# Designing a minibinder for a Bet v I/major latex protein domain

A glycine, the one residue with no side chain, lies midway along a helix at the binding site of this target, a Bet v I/major latex protein domain-containing protein. An 87-residue minibinder sits against that helix and the neighboring loops. Every structure and every effect on binding described here is computed rather than measured.

Target sequence: MASGSWTLEIESSVEASRLFKAAVLDWHSLAPKIAPEIVVSGAVIEGEGSVGAVRQLNFSPALPFGYVKERLDFVDMDKFECKQTLVEGGHIGSKLETATTHFKFQPAAGGGCVLKVVTTYKLLPGAEDDQGETMKSKETVTGIIKAAEAYLLANPDAYL

Starting binder: MVEKLKKMSDSQLERFGILLYMFGAISGLESGYSSEETEEAVKNFVEDFKKKSDEEKEKLVDKMFEIFKGHEDVLEKIADNILKQAN

Computed backbone of the complex, before any changes:
């Protein structure tokens, strides 16, 4: 049984608090508003949006996945830090047994922030660790962060 | 498509590029921005589009549709949605 991890670091001119809220904590609500052609809808389907909450994103029929469900495992609002686990959908059950992502938005001395992302995963028996899929995952997270960033720059009163 | 992109502000063009990048990544498509980091790829798209003639803009859009073959209606809807969201 193979396991792996990948890391990603992204710089932003937007404050850590705003980006953390928009790109991570509230992404299930924001994504359908700014990218409905990719994410058709999103909701908290279990819990109330705090630790233990499960969020579901439903994707456009044009995408290879119908949905994902992600549980919020840990949140620190003072450090702009959380962990979430992909519990259903996407590659879970076909290629992945588990996948957990740690996000930390570190405020930068000159303004803005640096986001550090660490994902750890276990492959199902018979699945191959595919470097191409790792790259696509990094690109997906980068796209999400940059979409949220662009929204926040265009909407300076959002997620204060 | 070209006429829609010509109506976009710099920030709208940037959002269009970001959403195409995200769609391509999730879909497993080869990115038209493959040789560059995400920020560099998006910046180059905006600058390249703006300084092209109308004929060159049409060629750029043709290349974009070639990369995203089979998803042209999604790209049109992304552009339409961005144009509804002023700014």

All mutations are in the binder, and each trial is made from and compared with the best design so far.

## Trial 1

Problem: What does M22L, in helix 2, do?

Solution: It gives a predicted gain and is kept. Methionine touches target I38, G143 and I144, while leucine touches I38, T140 and G143. Its branched, less flexible side chain may better fill the space over the glycine.

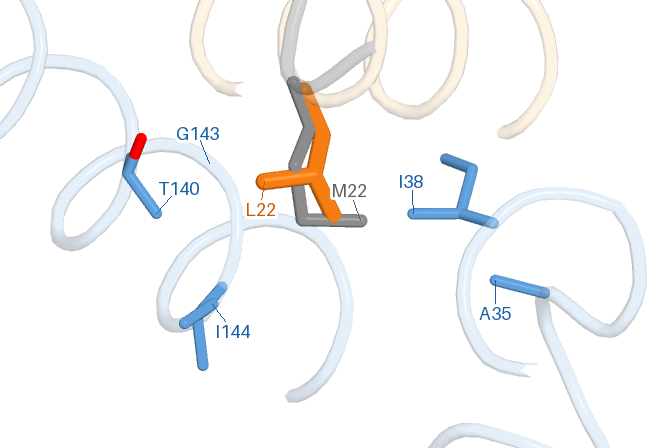
M22L near target I38, T140, G143 and I144, with the old side chain gray, the new one orange and target residues blue. Only one of the repeated predictions is pictured each time, with dashes for its possible hydrogen bonds; some don't hold up in repeat predictions, and the text doesn't count them.

## Trial 2

Problem: How do I26M and S27A, both in helix 2, fare?

Solution: The pair brings a predicted gain and is carried forward. M26 retains isoleucine's contacts with target L63 and T140 and also reaches I38 and F59. Position 27 only grazes target L63 and P64 either way, and binder L29 gains a backbone hydrogen bond to target K136. Methionine's reach into a hydrophobic patch is a plausible cause, though neither mutation is tested alone.

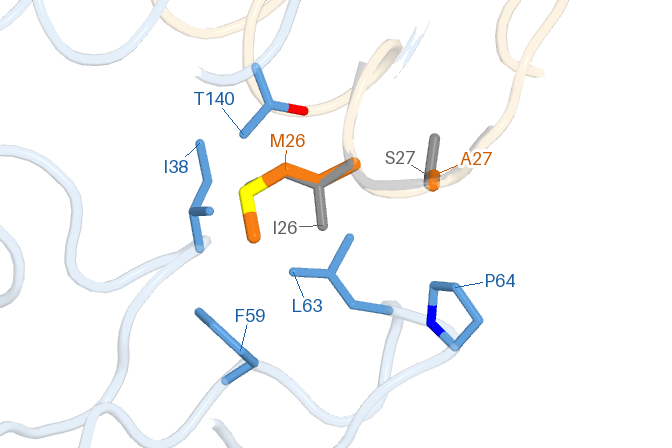
I26M and S27A with target I38, F59, L63, P64 and T140.

## Trial 3

Problem: What follows from R15H in helix 2 with K77R and I78R in helix 5?

Solution: A large predicted loss follows. H15 moves closer to target A150, while position 77 loses its faint contact with E37. R78 forms a salt bridge with target E37 and touches I38, but binder N81 leaves target P36. A charge beside hydrophobic I38 may cost more than the salt bridge returns.

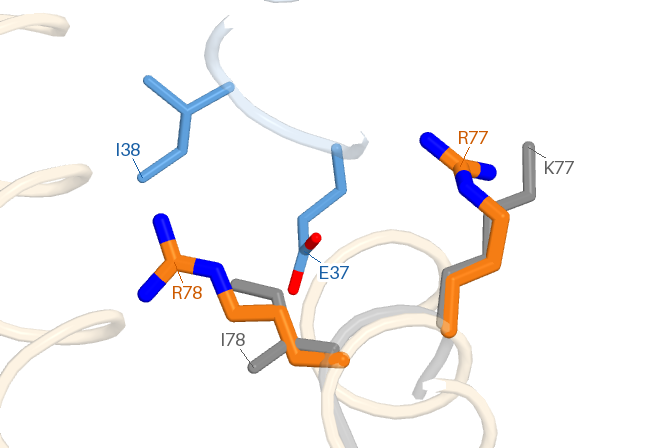
I78R and K77R beside target E37 and I38.

## Trial 4

Problem: What happens with F23V and M26N in helix 2, plus E39K in helix 3?

Solution: The predicted loss is large, and the binder cannot be placed reliably. Previously, F23 and M26 covered the hydrophobic patch around target I38 and L63, and E39 formed a salt bridge with target K146. Shorter side chains and a reversed charge could each undermine these interactions.

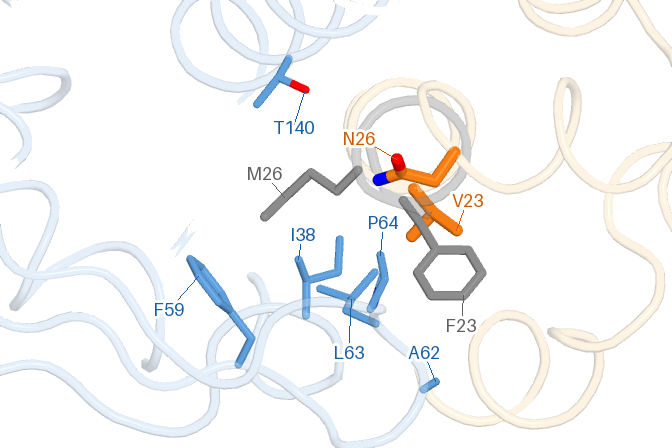
M26N and F23V, laid onto the earlier design's pose, near target I38, F59, A62 and L63.

## Trial 5

Problem: How do the loop mutations E30Y and H71Y perform with T38M in helix 3?

Solution: They produce a predicted gain, and all are kept. Where glutamate only brushed target K136, Y30 lies against G132, M135 and K136. Position 38 shifts from target T142 to K146, and Y71 settles against A62. The backbones of binder G32 and Y33 now hydrogen-bond to target E139, while the L29 bond disappears. Broader nonpolar contact and a better anchored loop may both contribute.

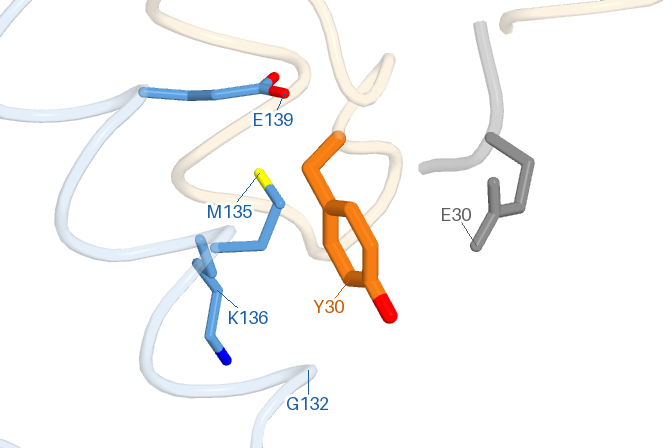
E30Y with target G132, M135, K136 and E139, the old binder laid onto the new pose.

## Trial 6

Problem: What comes of S35P in helix 3, I78M in helix 5 and A86P in the terminal loop?

Solution: The result is a predicted gain, and all are retained. Serine touched target I10, whereas P35 also meets L8 and T142. Position 78 trades target E37 for hydrophobic I38, and position 86 has no stable contact before or after. Proline's nonpolar ring may suit the target's strands and steady the start of helix 3, but its share is not isolated.

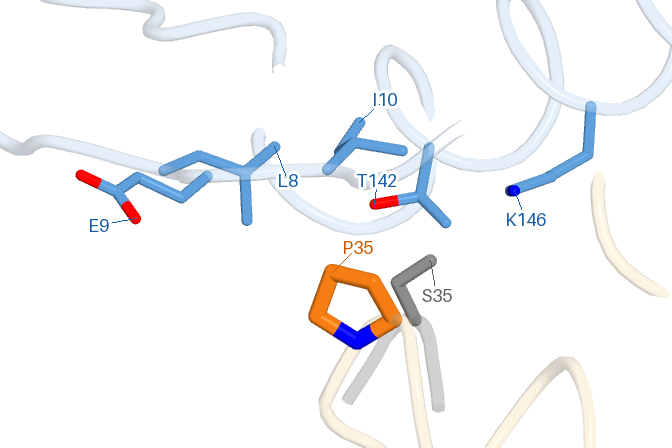
S35P near target L8, I10 and T142.

## Trial 7

Problem: Does M78L, in helix 5, matter?

Solution: Predicted binding is essentially unchanged, so M78 stays. Leucine preserves the contact with target I38 and adds E37. Either hydrophobic side chain seems adequate here.

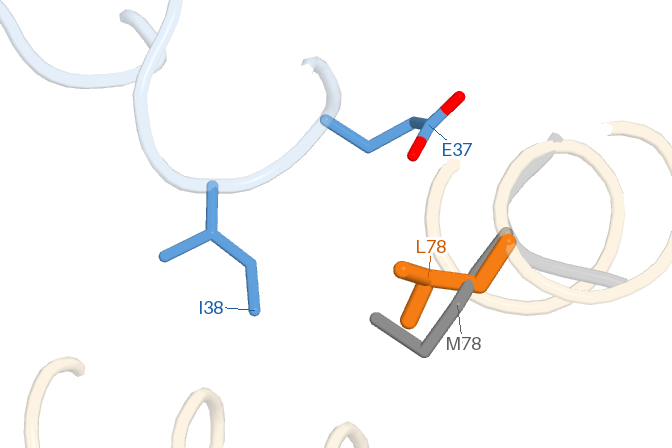
M78L beside target E37 and I38.

## Trial 8

Problem: What does K77R, in helix 5, do alone?

Solution: There is no clear predicted change, and K77 remains. Lysine rests against target E37, which arginine only skims, and binder L19 loses target I38. The conserved positive charge may explain the tolerance, which suggests that the loss in trial 3 came from the other mutations.

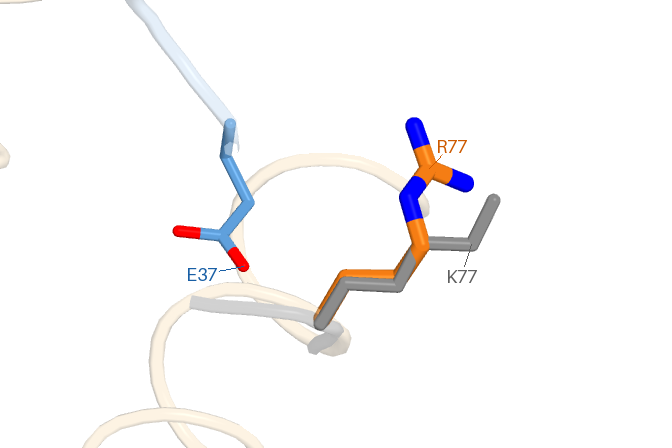
K77R beside target E37.

## Trial 9

Problem: How do P35R and E39W in helix 3 fare with K77H in helix 5?

Solution: Together they cause a large predicted loss. R35 keeps target L8 and reaches E139 but gives up I10 and T142. W39 still touches target K146 but cannot form the salt bridge, and H77 hydrogen-bonds to E37. Binder G32 and Y33 lose their backbone bonds to target E139, so a dislodged loop may be part of the cost.

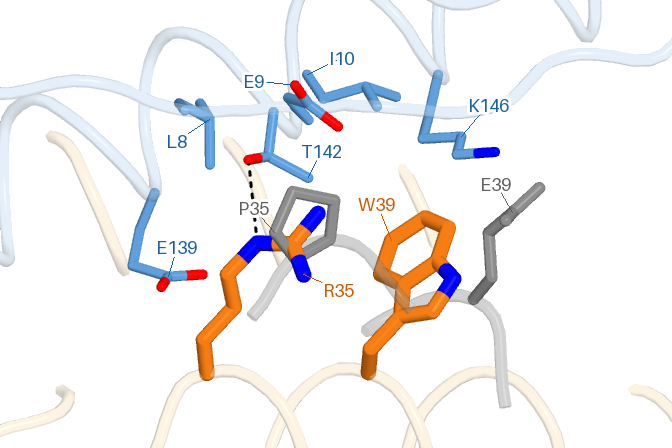
P35R and E39W near target L8, I10, E139 and K146, the old binder laid onto the new pose.

## Trial 10

Problem: What is the effect of Y21A and M26V in helix 2 with M78F in helix 5?

Solution: This combination gives a large predicted loss. A21 gives up tyrosine's contacts with target E139, T142 and G143, and V26 retains only L63. F78 touches target E37 and I38, but binder L19, L22 and F23 each lose contact area. The smaller side chains probably leave the center of the interface underfilled.

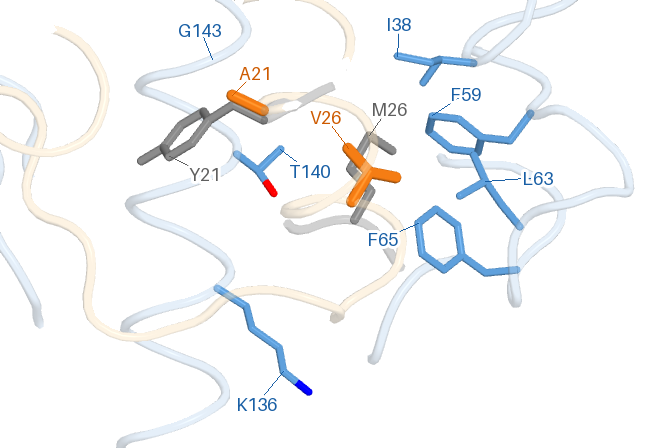
M26V and Y21A with target I38, F59, L63, T140 and G143.

## Trial 11

Problem: What does N87D, at the binder's C-terminus, do?

Solution: The prediction stays about level, and the mutation is not kept. Asparagine scarcely reaches target A154, and aspartate makes no lasting contact, so this end appears peripheral.

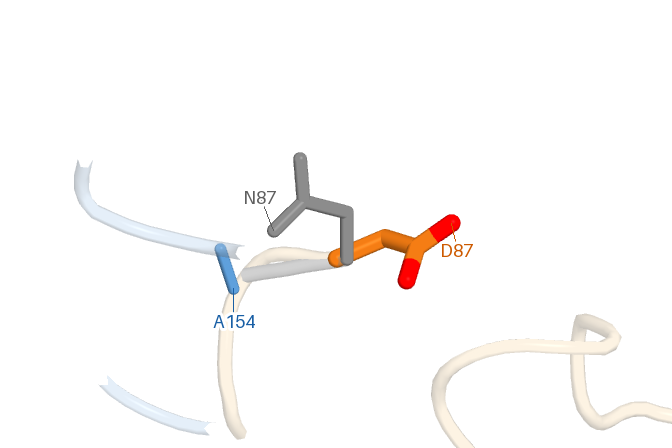
N87D near target A154.

## Trial 12

Problem: What results from A25Y in helix 2 with the loop mutations Y30F and Y71L?

Solution: A large predicted loss results. Y25 touches target E139 as alanine did, but F30 loses G132, M135 and K136, and L71 withdraws from A62. Binder Y33 also loses its backbone bond to target E139. Crowding at position 25 or the missing hydroxyl at 30 might displace the loop.

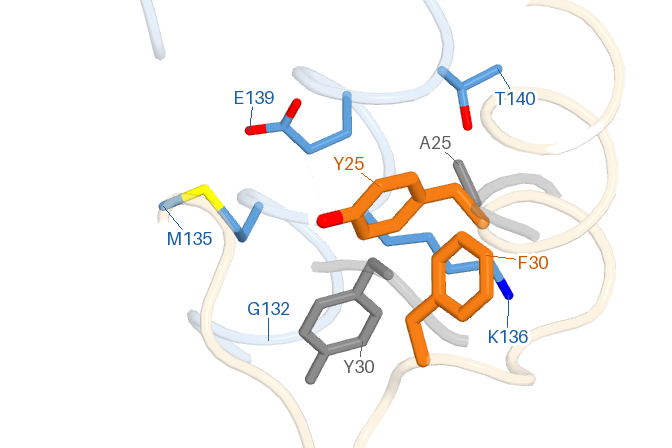
A25Y and Y30F with target G132, M135, K136 and E139.

## Trial 13

Problem: How do I18L, L19A and L22K, all in helix 2, fare?

Solution: They bring a large predicted loss, with no dependable binding pose. Before, I18 met target K146 and A147, L19 met A35 and I38, and L22 sat among I38, T140, G143 and I144. Burying lysine there is probably costly, and shortening L19 may add to the damage.

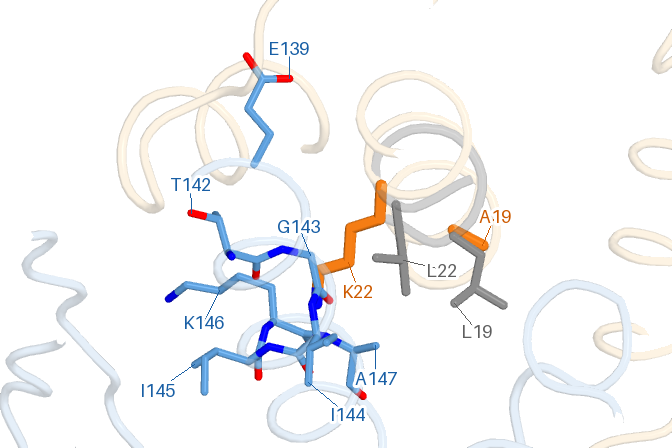
L22K and L19A, laid onto the earlier design's pose, near target G143, I144 and A147.

## Trial 14

Problem: What does L22V, in helix 2, do alone?

Solution: This single mutation causes a large predicted loss. Valine keeps target I38 and G143 but no longer reaches T140 or I144. Binder Y21 also loses target T142, and M78 loses I38. Hydrophobicity alone seems insufficient: valine is shorter than leucine or methionine, and less suited to a helix.

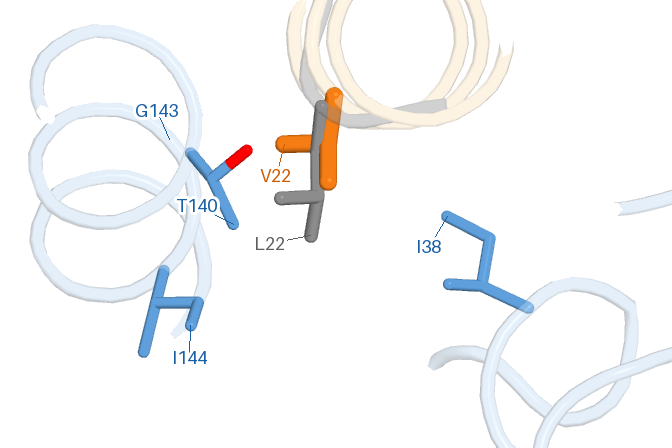
L22V among target I38, T140, G143 and I144.

## Trial 15

Problem: What happens when the loop mutation G32A accompanies M78L in helix 5?

Solution: The pair yields a predicted loss. L78 again touches target E37 and I38, and since M78L alone was neutral, G32A is the likely cause. A32 keeps the backbone bond to target E139, so the contacts offer no explanation. The loop may need glycine's flexibility.

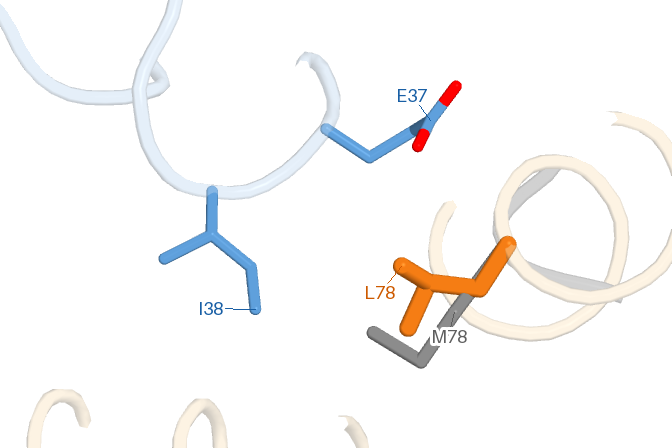
M78L next to target E37 and I38.

## Trial 16

Problem: What comes of L19I, A25E and A27L in helix 2?

Solution: The outcome is a large predicted loss. I19 keeps target A35 but loses I38, while L27 gains firmer contact with L63. E25 touches target K136 and hydrogen-bonds to T140, but places a negative charge beside E139. Binder Y21 loses target E139, T142 and G143, suggesting that repulsion or crowding disturbs the helix's fit.

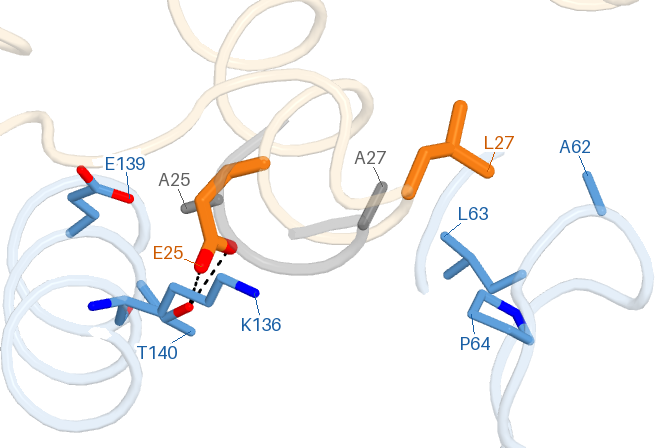
A25E and A27L near target L63, K136, E139 and T140.

## Trial 17

Problem: How do A25N in helix 2, G32W in the loop and P35H in helix 3 perform?

Solution: They amount to a predicted loss. N25 hydrogen-bonds to target E139 and T140, and H35 bonds to the backbone of E9 while losing L8. W32 touches target E139 without glycine's backbone bond, and binder L19 and Y21 lose contacts. The new hydrogen bonds apparently do not repay the disturbed packing.

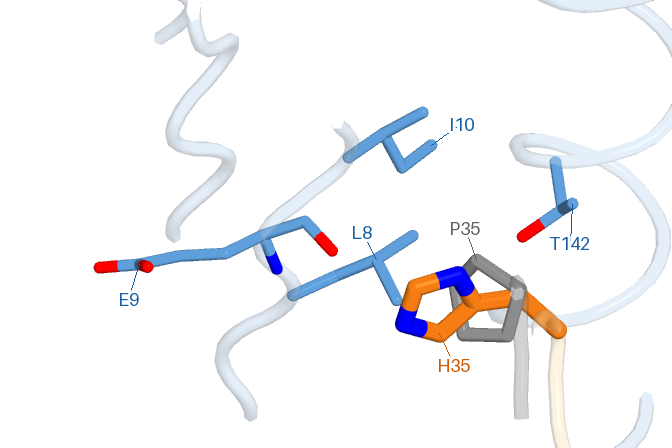
P35H with target L8, E9, I10 and T142.

## The resulting design

The best design overall comes from trial 6. It carries M22L, I26M, S27A, E30Y, S35P, T38M, H71Y, I78M and A86P, with a confidently modelled interface and a large predicted gain over the start.

Final binder: MVEKLKKMSDSQLERFGILLYLFGAMAGLYSGYSPEEMEEAVKNFVEDFKKKSDEEKEKLVDKMFEIFKGYEDVLEKMADNILKQPN

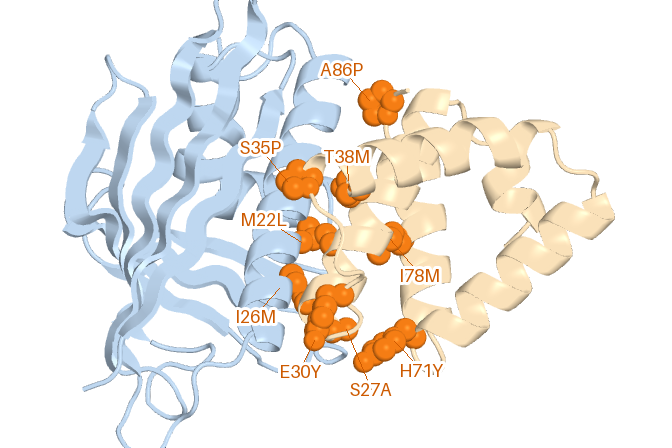
The whole complex, with the target pale blue, the binder pale orange and side chains that differ from the start as orange spheres.

## What this target wants

The predictions favor a hydrophobic face on binder helix 2. Leucine at 22, over target G143, has the most direct support. Around it, I18, L19, Y21, F23 and M26 cover the target's helix and the patch formed by I38, F59 and L63. Methionine or leucine serves at binder position 78.

Other preferences rest on combined mutations. They include small residues at binder positions 25 and 32, with the loop backbone bonded to target E139, and tyrosines at 30 and 71. Proline at 35 suits target L8 and I10, and glutamate at 39 pairs with target K146.

The predictions argue against shortening or charging the central hydrophobic side chains, crowding target E139, or giving up close packing for an extra hydrogen bond or salt bridge.